# Reading an antibody interface: an Fv against a DUF7768 protein

A tryptophan, set in a strand beside a helix, is the most distinctive residue of this site on a DUF7768 domain-containing protein from Lachnospiraceae. The binder is an antibody Fv. All structures and binding effects here are computed rather than measured.

Target sequence: MKKVFISSPFRGDVECNTEKARGYSRAAYEEGCIPIAPHLLFPQFLNEDEEKERAAGIAMGLELMLDCDEVWVFGTATEGMEQEIRFAVEHGKHLWFKELPEGGAEL

Starting binder: VH: QVQLVQSGAEVKKPGASVKVSCKAFGYTFTRSSIHWVRQAPGQGLEWVGWILPILGITRYAQKFQGRVTMTRDTSISTAYMELSRLRSDDTAVYYCARDANGLVWTPFHYWGQGTMVTVSS VL: DIQMTQSPSSVSASVGDRVTIACQASQSISDYLNWYQQRPGKAPQLLIYKATSLQSGVPSRFSGSGSGTDFTLTINSLQPEDFATYYCQQFYSRLYTFGGGTKLEIK

A model of the two together, with the target as the first chain:
């Protein structure tokens, strides 16, 4: 099964963005892929307001991306997402700008 | 609806340069890549390169390294391909195509109408 | 660069026939292969993506198969509109390449 890195917004409206990220990860599952969504995992135990912990979360996410086959980009790219896009291109990952059908949560 | 509209045909002499434009409609220009593909008369498709408009990152086929430059202007949703030091064997229709960003894998679903570039002495 | 070898270069067939077109990659490309149809004087149109998936609106008489290095496009029960040139294209590397094309002509 292919592993796909889920790149989507987190900061700002965290509750809304988290719910959208769950939907994006579900879309990957429905296509027979393993979704890797660091922004659904690391905020469970890392403090985004601590600069060292935010930097660690970003670094760990990029490490997980190295083990992914593809990077799927949803929504409007943030500065953090642009970093992920650049890293993906530099490391030969297939990059897909994805869009959900109307309704947003399911495929 | 997604549409790619290219600039008009060009006639050039050997040694000149040509710049072809590709204006995007119906989607967010920075959420896709733009590829350039050419086809010489009676010949097959040849990939020239791509640009990723969000970051301006490019990759070119080895054959075109040093002669092609791809750029974009995100304020007018337009991609450009410039080919320099033209030769007669650069005569072709040049297409732009959008890499897909939907939920279905469709890497080159949308194509421009093509731009004929004729290089003759 | 990944080289894509298409065979045959041309084929003559009748309406109602079954046709197969082969595409071979110089190295494994997993399932990162597309098929395009190009009618005379028109831009190419995506037919099949990721080796086996039909693009929306493509008739079910078209099918794709294969993985790794060997891929096949099959057209069951040819129709008059199917007489065109067909190209495979790898997108495994971000340095994409097309096969040489297969011209399908009416007999």
């Amino acid at each position: 099964m292919k592993k796909v890195f889920i790149s989507s917004p987190f900061r700002g409206d965290v509750e809304c963005n988290t719910e959208k990220a769950r939907g994006y990860s579900r879309a990957a599952y429905e296509e027979g892929c393993i979704p890797i969504a660091p922004h659904l995992l690391f905020p469970q135990f890392l403090n985004e307001d601590e600069e060292k912990e935010r930097a660690a979360g970003i670094a760990m996410g990029l490490e997980l991306m190295l083990d992914c086959d593809e990077v799927w980009v949803f929504g409007t790219a943030t500065e953090g997402m642009e970093q992920e896009i650049r890293f993906a291109v530099e490391h030969g990952k297939h990059l897909w700008f994805k869009e959900l059908p109307e309704g947003g949560a399911e495929l | 609806q997604v549409q790619l509209v290219q600039s008009g045909a060009e006639v050039k002499k050997p040694g000149a340069s040509v710049k072809v434009s590709c204006k995007a409609f119906g989607y967010t220009f920075t959420r896709s890549s733009i590829h350039w593909v050419r086809q010489a008369p009676g010949q097959g498709l040849e990939w020239v390169g791509w640009i990723l408009p969000i970051l301006g990152i490019t990759r070119y086929a080895q054959k075109f390294q040093g002669r092609v430059t791809m750029t974009r202007d995100t304020s007018i949703s337009t991609a450009y391909m410039e080919l320099s030091r033209l030769r007669s064997d650069d005569t072709a229709v040049y297409y732009c195509a959008r890499d897909a960003n939907g939920l279905v894998w469709t890497p080159f679903h949308y194509w421009g109408q093509g731009t004929m570039v004729t290089v003759s002495s | 660069d990944i080289q894509m070898t298409q065979s045959p270069s041309s084929v003559s067939a009748s309406v109602g026939d079954r046709v197969t077109i082969a595409c071979q990659a110089s190295q494994s490309i997993s399932d990162y292969l597309n098929w395009y149809q190009q009618r005379p004087g028109k831009a190419p149109q995506l037919l099949i993506y990721k080796a086996t998936s039909l693009q929306s609106g493509v008739p079910s008489r078209f099918s794709g198969s294969g993985s790794g290095t060997d891929f096949t496009l099959t057209i069951n029960s040819l129709q008059p509109e199917d007489f065109a040139t067909y190209y495979c294209q790898q997108f495994y590397s971000r340095l994409y390449t097309f096969g040489g094309g297969t011209k399908l002509e009416i007999k």

Binder residues are marked HC (heavy chain) or LC (light chain), and unmarked residues belong to the target. Numbering is sequential along each chain. Each candidate is built from, and compared with, the best design so far, called the reference.

## 1. HC I54Y

HC Ile54, in CDR-H2, only grazes Ala77, Glu82, Ile85 and Phe97. Under I54Y, the interface is predicted to become far weaker. The candidate cannot be placed reliably on the target, so its contacts are unknown. A tyrosine ring may be too bulky for this space between helix and strand.

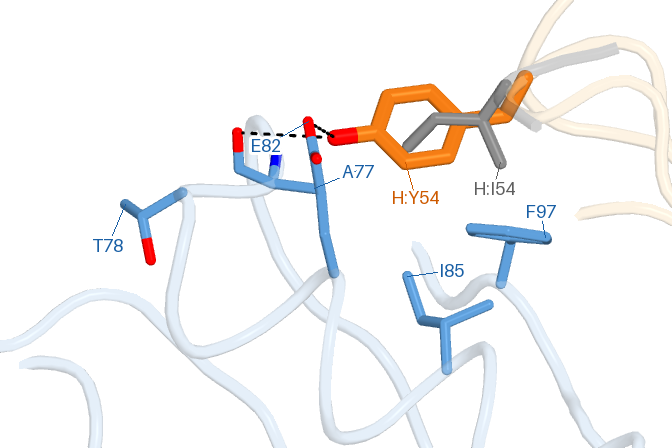
HC I54Y, with the old side chain gray, the new one orange, and target Ala77, Thr78, Glu82, Ile85 and Phe97 blue. Each close-up shows one of several predicted models, with close polar atoms joined by dashes; some don't hold up in repeat predictions, and the text doesn't count them.

## 2. HC L52V

HC Leu52, also in CDR-H2, rests against the strand at Leu95 and Phe97. The L52V complex is predicted to hold far less tightly than the reference. No dependable binding geometry emerges. Valine is hydrophobic too, but it is shorter and may fail to reach the strand.

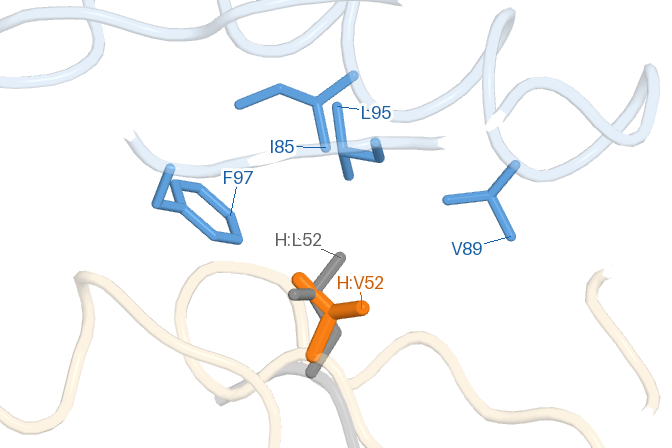
HC L52V beside target Ile85, Val89, Leu95 and Phe97.

## 3. HC L103E

HC Leu103, in CDR-H3, lies against Leu100 and Leu107 and makes a backbone hydrogen bond to Lys98. Carrying L103E, the Fv is expected to be a stronger binder, and it becomes the reference.

The glutamate merely brushes Lys98, and LC Tyr32 loses its packing with Glu70, so the contacts do not explain the gain. A negative charge may simply suit the neighborhood of that lysine.

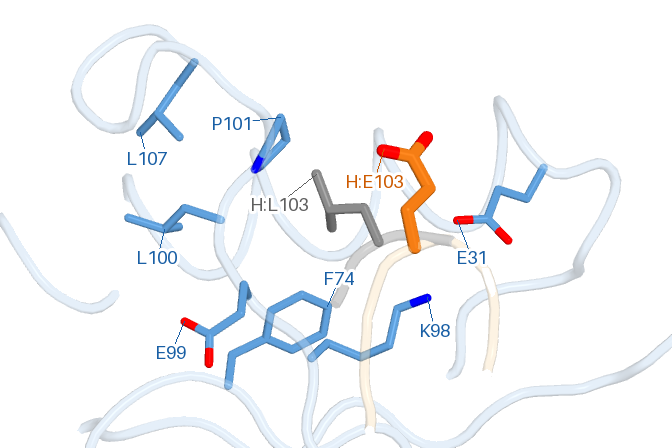
HC L103E among target residues including Lys98, Leu100 and Leu107.

## 4. LC Y32H

LC Tyr32, in CDR-L1, hydrogen-bonds to Glu70 and leans on His94. Y32H leaves the modelled association about the same, and the reference stands.

The histidine finds no lasting partner, and HC Trp50 leaves Val89. However, HC Ile54 settles against Ala77 and Ile85, HC Glu103 hydrogen-bonds to His94, and LC Lys50 is no longer near the like charge of Lys2. These changes may offset the losses.

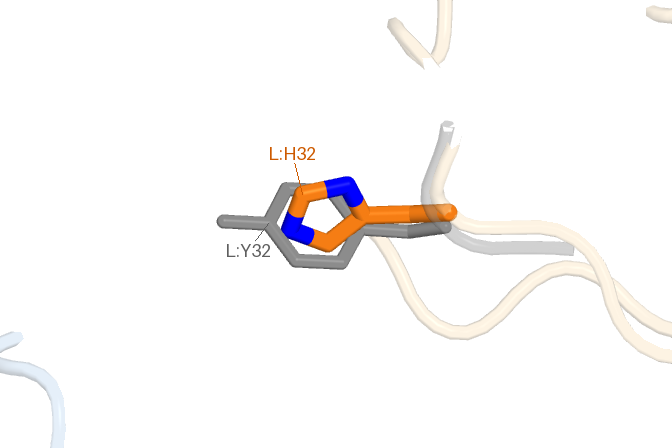
LC Y32H, with the old binder laid onto the new pose and no target residue close enough to draw.

## 5. HC L55E + HC W105Y

HC Leu55, in CDR-H2, sits on the helix at Glu82, Ile85 and Arg86, while HC Trp105, in CDR-H3, only skims Trp96 in this reference. Judged against the reference, the pair confers greatly diminished predicted binding.

The resulting pose is uncertain. Placing a carboxylate near Ile85 and Glu82 could be costly, but the effects of the two edits cannot be separated.

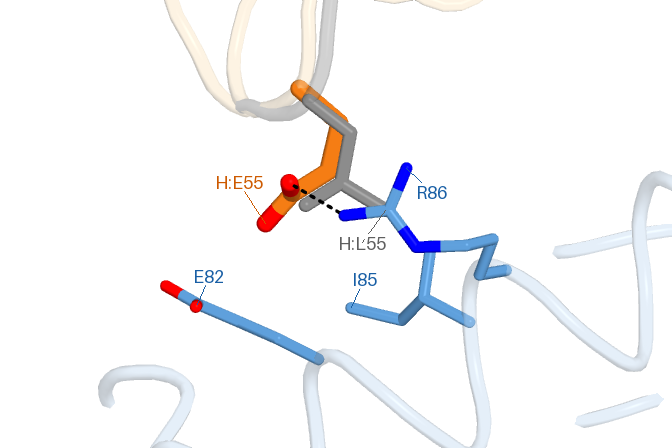
HC L55E beside target Glu82, Ile85 and Arg86.

## 6. HC S32L

HC Ser32, in CDR-H1, makes marginal contact with Phe97. With S32L, the computed interface becomes much weaker. There is no trustworthy structure to inspect, but leucine may crowd a spot that fits only a small side chain. Sparse contact need not mean spare room.

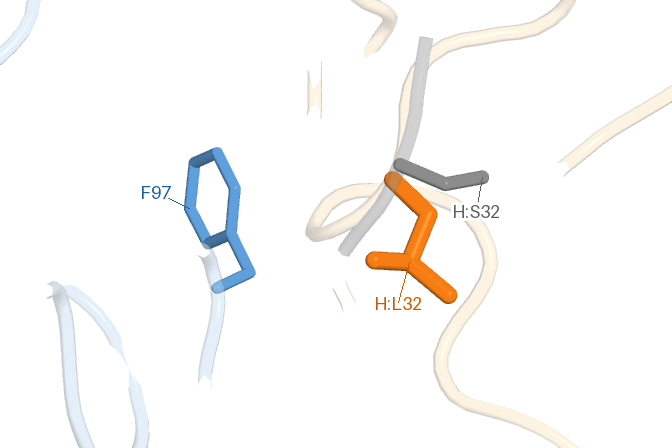
HC S32L beside target Phe97.

## 7. HC L55K

HC Leu55 still covers Glu82, Ile85 and Arg86. The L55K variant is modelled as binding far less tightly than the reference. Its position on the target is unresolved. Although lysine could in principle pair with Glu82, it brings positive charge toward Arg86 and probably covers Ile85 poorly.

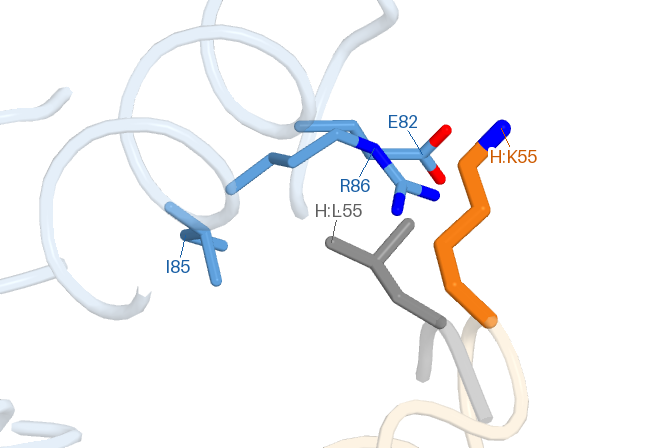
HC L55K laid onto the earlier design's pose, with target Glu82, Ile85 and Arg86.

## 8. LC Y92F

LC Tyr92, in CDR-L3, has only a glancing contact with His94. Carrying Y92F, the Fv is predicted to bind much like the reference, and the edit is not kept. Phenylalanine makes no persistent contact, and HC Trp50 parts from Val89. The tyrosine hydroxyl appears to contribute little.

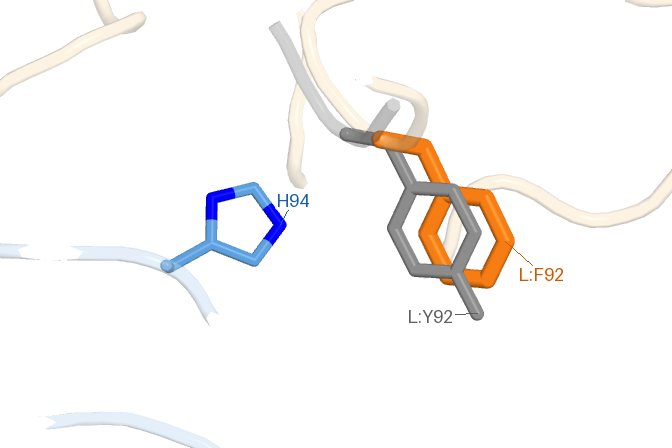
LC Y92F beside target His94.

## 9. HC L52Q

In the current reference, HC Leu52 presses against Phe97. L52Q greatly weakens the computed association. No credible pose is found. Glutamine has the length that valine lacks, but its tip is polar, so the two results together suggest that this position needs both reach and hydrophobicity.

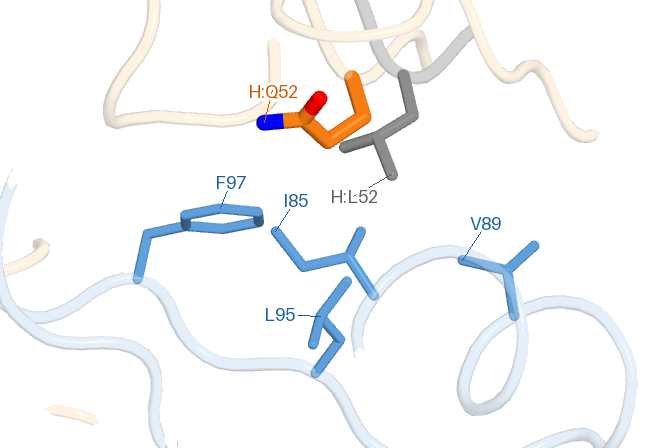
HC L52Q beside target Ile85, Val89, Leu95 and Phe97.

## 10. HC I57V

HC Ile57, in CDR-H2, meets the helix at Arg86 and Val89. Judged against the reference, I57V confers essentially no change in predicted binding, so isoleucine stays. Valine keeps the Val89 contact and gives up Arg86, which suggests that the latter contact is dispensable.

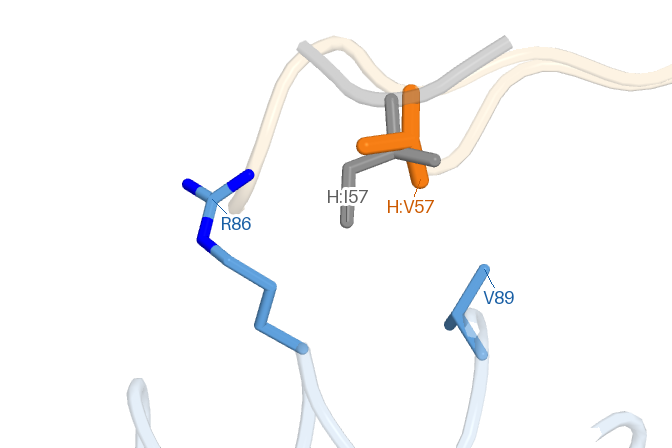
HC I57V beside target Arg86 and Val89.

## 11. LC R94Q

LC Arg94, in CDR-L3, hydrogen-bonds to the backbone of Val89 and lies along Val89 and Gly92. Under R94Q, the interface is predicted to become far stronger. This candidate, which also carries HC L103E, is the new reference.

Glutamine keeps the hydrogen bond without the accompanying packing. LC Lys50 gains contact with Trp96, while HC Trp50 loses Val89. These shifts do not clearly account for so large a gain. Perhaps a smaller, neutral donor satisfies the backbone at the helix end without the cost of stripping water from a charge.

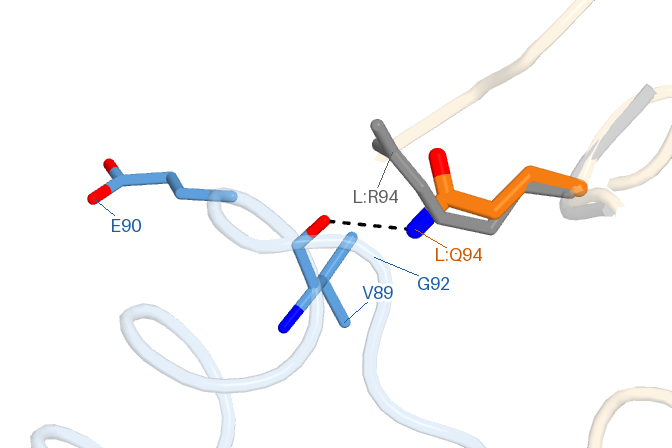
LC R94Q beside target Val89, Glu90 and Gly92.

## 12. HC L55I + HC T106G

HC Leu55 contacts Glu82, Ile85 and Arg86, whereas HC Thr106, in CDR-H3, has no stable target partner. The doubly edited complex is predicted to hold more tightly than the reference, and both edits are carried forward.

Isoleucine keeps the same helix contacts. HC Ile54 now meets Phe97, and LC Tyr32 switches its hydrogen bond from Glu70 to His94. Lys2 loses both its salt bridge with LC Asp31 and its proximity to LC Lys50. Isoleucine preserves hydrophobic cover and glycine may let the loop relax, but neither can be credited alone.

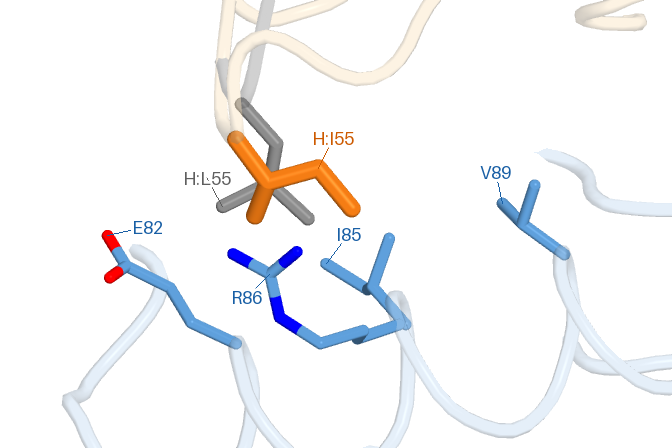
HC L55I beside target Glu82, Ile85, Arg86 and Val89.

## 13. HC V104M

HC Val104, in CDR-H3, forms a backbone-to-backbone hydrogen bond with Leu95 and nestles against Leu95 and Phe97. Carrying V104M, the Fv is expected to be a far weaker binder than the reference.

Methionine still touches both residues, but the backbone bond is gone. HC Trp105 also leaves Val89 and LC Tyr32 loses its bond to His94, although HC Arg59 gains one to the Val89 backbone. The longer side chain plausibly pushes the loop off the strand.

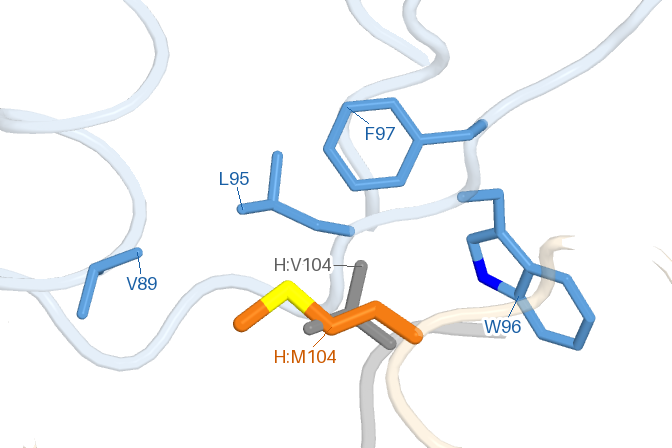
HC V104M beside target Val89, Leu95, Trp96 and Phe97.

## 14. LC Q94T

LC Gln94 hydrogen-bonds to the Val89 backbone. Relative to the reference, Q94T sharply weakens the modelled association.

Threonine holds no steady contact. HC Ile57 loses Arg86 and LC Tyr32 loses its bond to His94, while HC Trp105 picks up Lys93. Arginine and glutamine both reach the Val89 backbone, so threonine is probably too short.

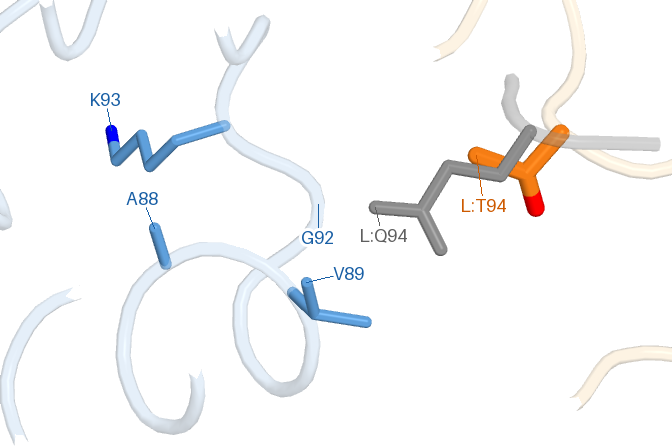
LC Q94T beside target Ala88, Val89, Gly92 and Lys93.

## 15. HC R31L

HC Arg31, in CDR-H1, hydrogen-bonds to the backbones of Gly75 and Lys98 and lies against Phe97. R31L confers diminished predicted binding, and the reference stands. Leucine retains the Phe97 contact, but its side chain cannot donate hydrogen bonds, which likely explains the loss.

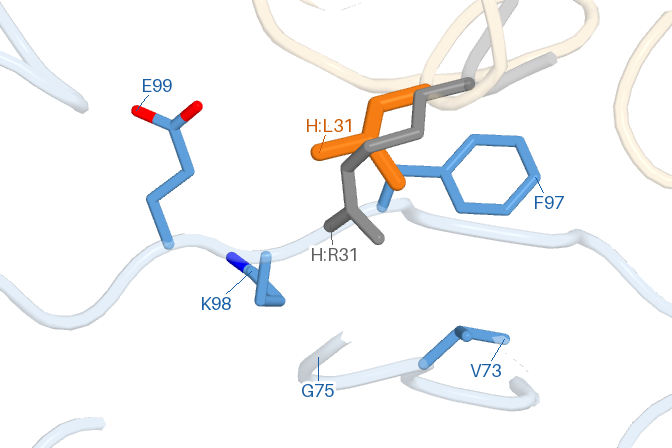
HC R31L among target residues including Gly75, Phe97 and Lys98.

## The resulting design

The best design carries HC L55I + HC L103E + HC T106G + LC R94Q. It is predicted to bind far better than the start, with a confidently modelled interface.

Final binder: VH: QVQLVQSGAEVKKPGASVKVSCKAFGYTFTRSSIHWVRQAPGQGLEWVGWILPIIGITRYAQKFQGRVTMTRDTSISTAYMELSRLRSDDTAVYYCARDANGEVWGPFHYWGQGTMVTVSS VL: DIQMTQSPSSVSASVGDRVTIACQASQSISDYLNWYQQRPGKAPQLLIYKATSLQSGVPSRFSGSGSGTDFTLTINSLQPEDFATYYCQQFYSQLYTFGGGTKLEIK

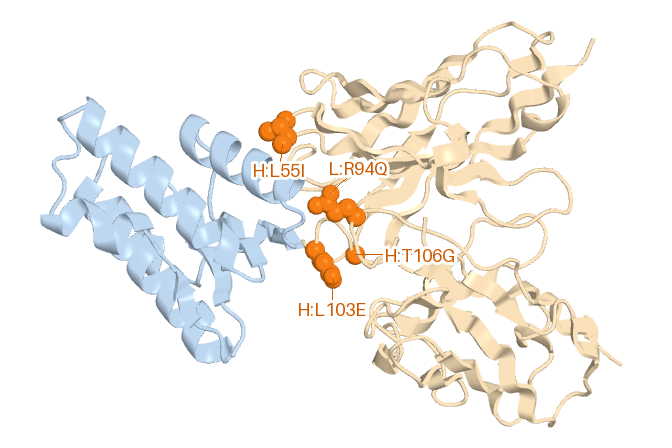
The whole final complex, with the target pale blue, the binder pale orange, and side chains that differ from the start as orange spheres.

## What this target wants

The predictions favor closely fitted aliphatic side chains in CDR-H2: leucine at HC 52 against Phe97, isoleucine at HC 54 between Ile85 and Phe97, and isoleucine or leucine at HC 55 on the helix. HC 57 accepts isoleucine or valine against Val89.

In the modelled complex, CDR-H3 pairs with the target strand through the backbones of HC Gly102 and HC Val104, while HC Glu103 lies against Trp96 and HC Trp105 covers Val89, His94 and Leu95. Compact valine is favored at HC 104, and glutamate over leucine at HC 103. Around this core, the predictions favor donors long enough to reach the target backbone, namely arginine at HC 31 and neutral glutamine at LC 94. LC 32 and LC 92 tolerate the ring substitutions tried.

The predictions disfavor added bulk at HC 32, HC 54 and HC 104, a shorter or polar residue at HC 52, lysine and possibly any charge at HC 55, and side chains at HC 31 or LC 94 that give up the hydrogen bonds to the target backbone.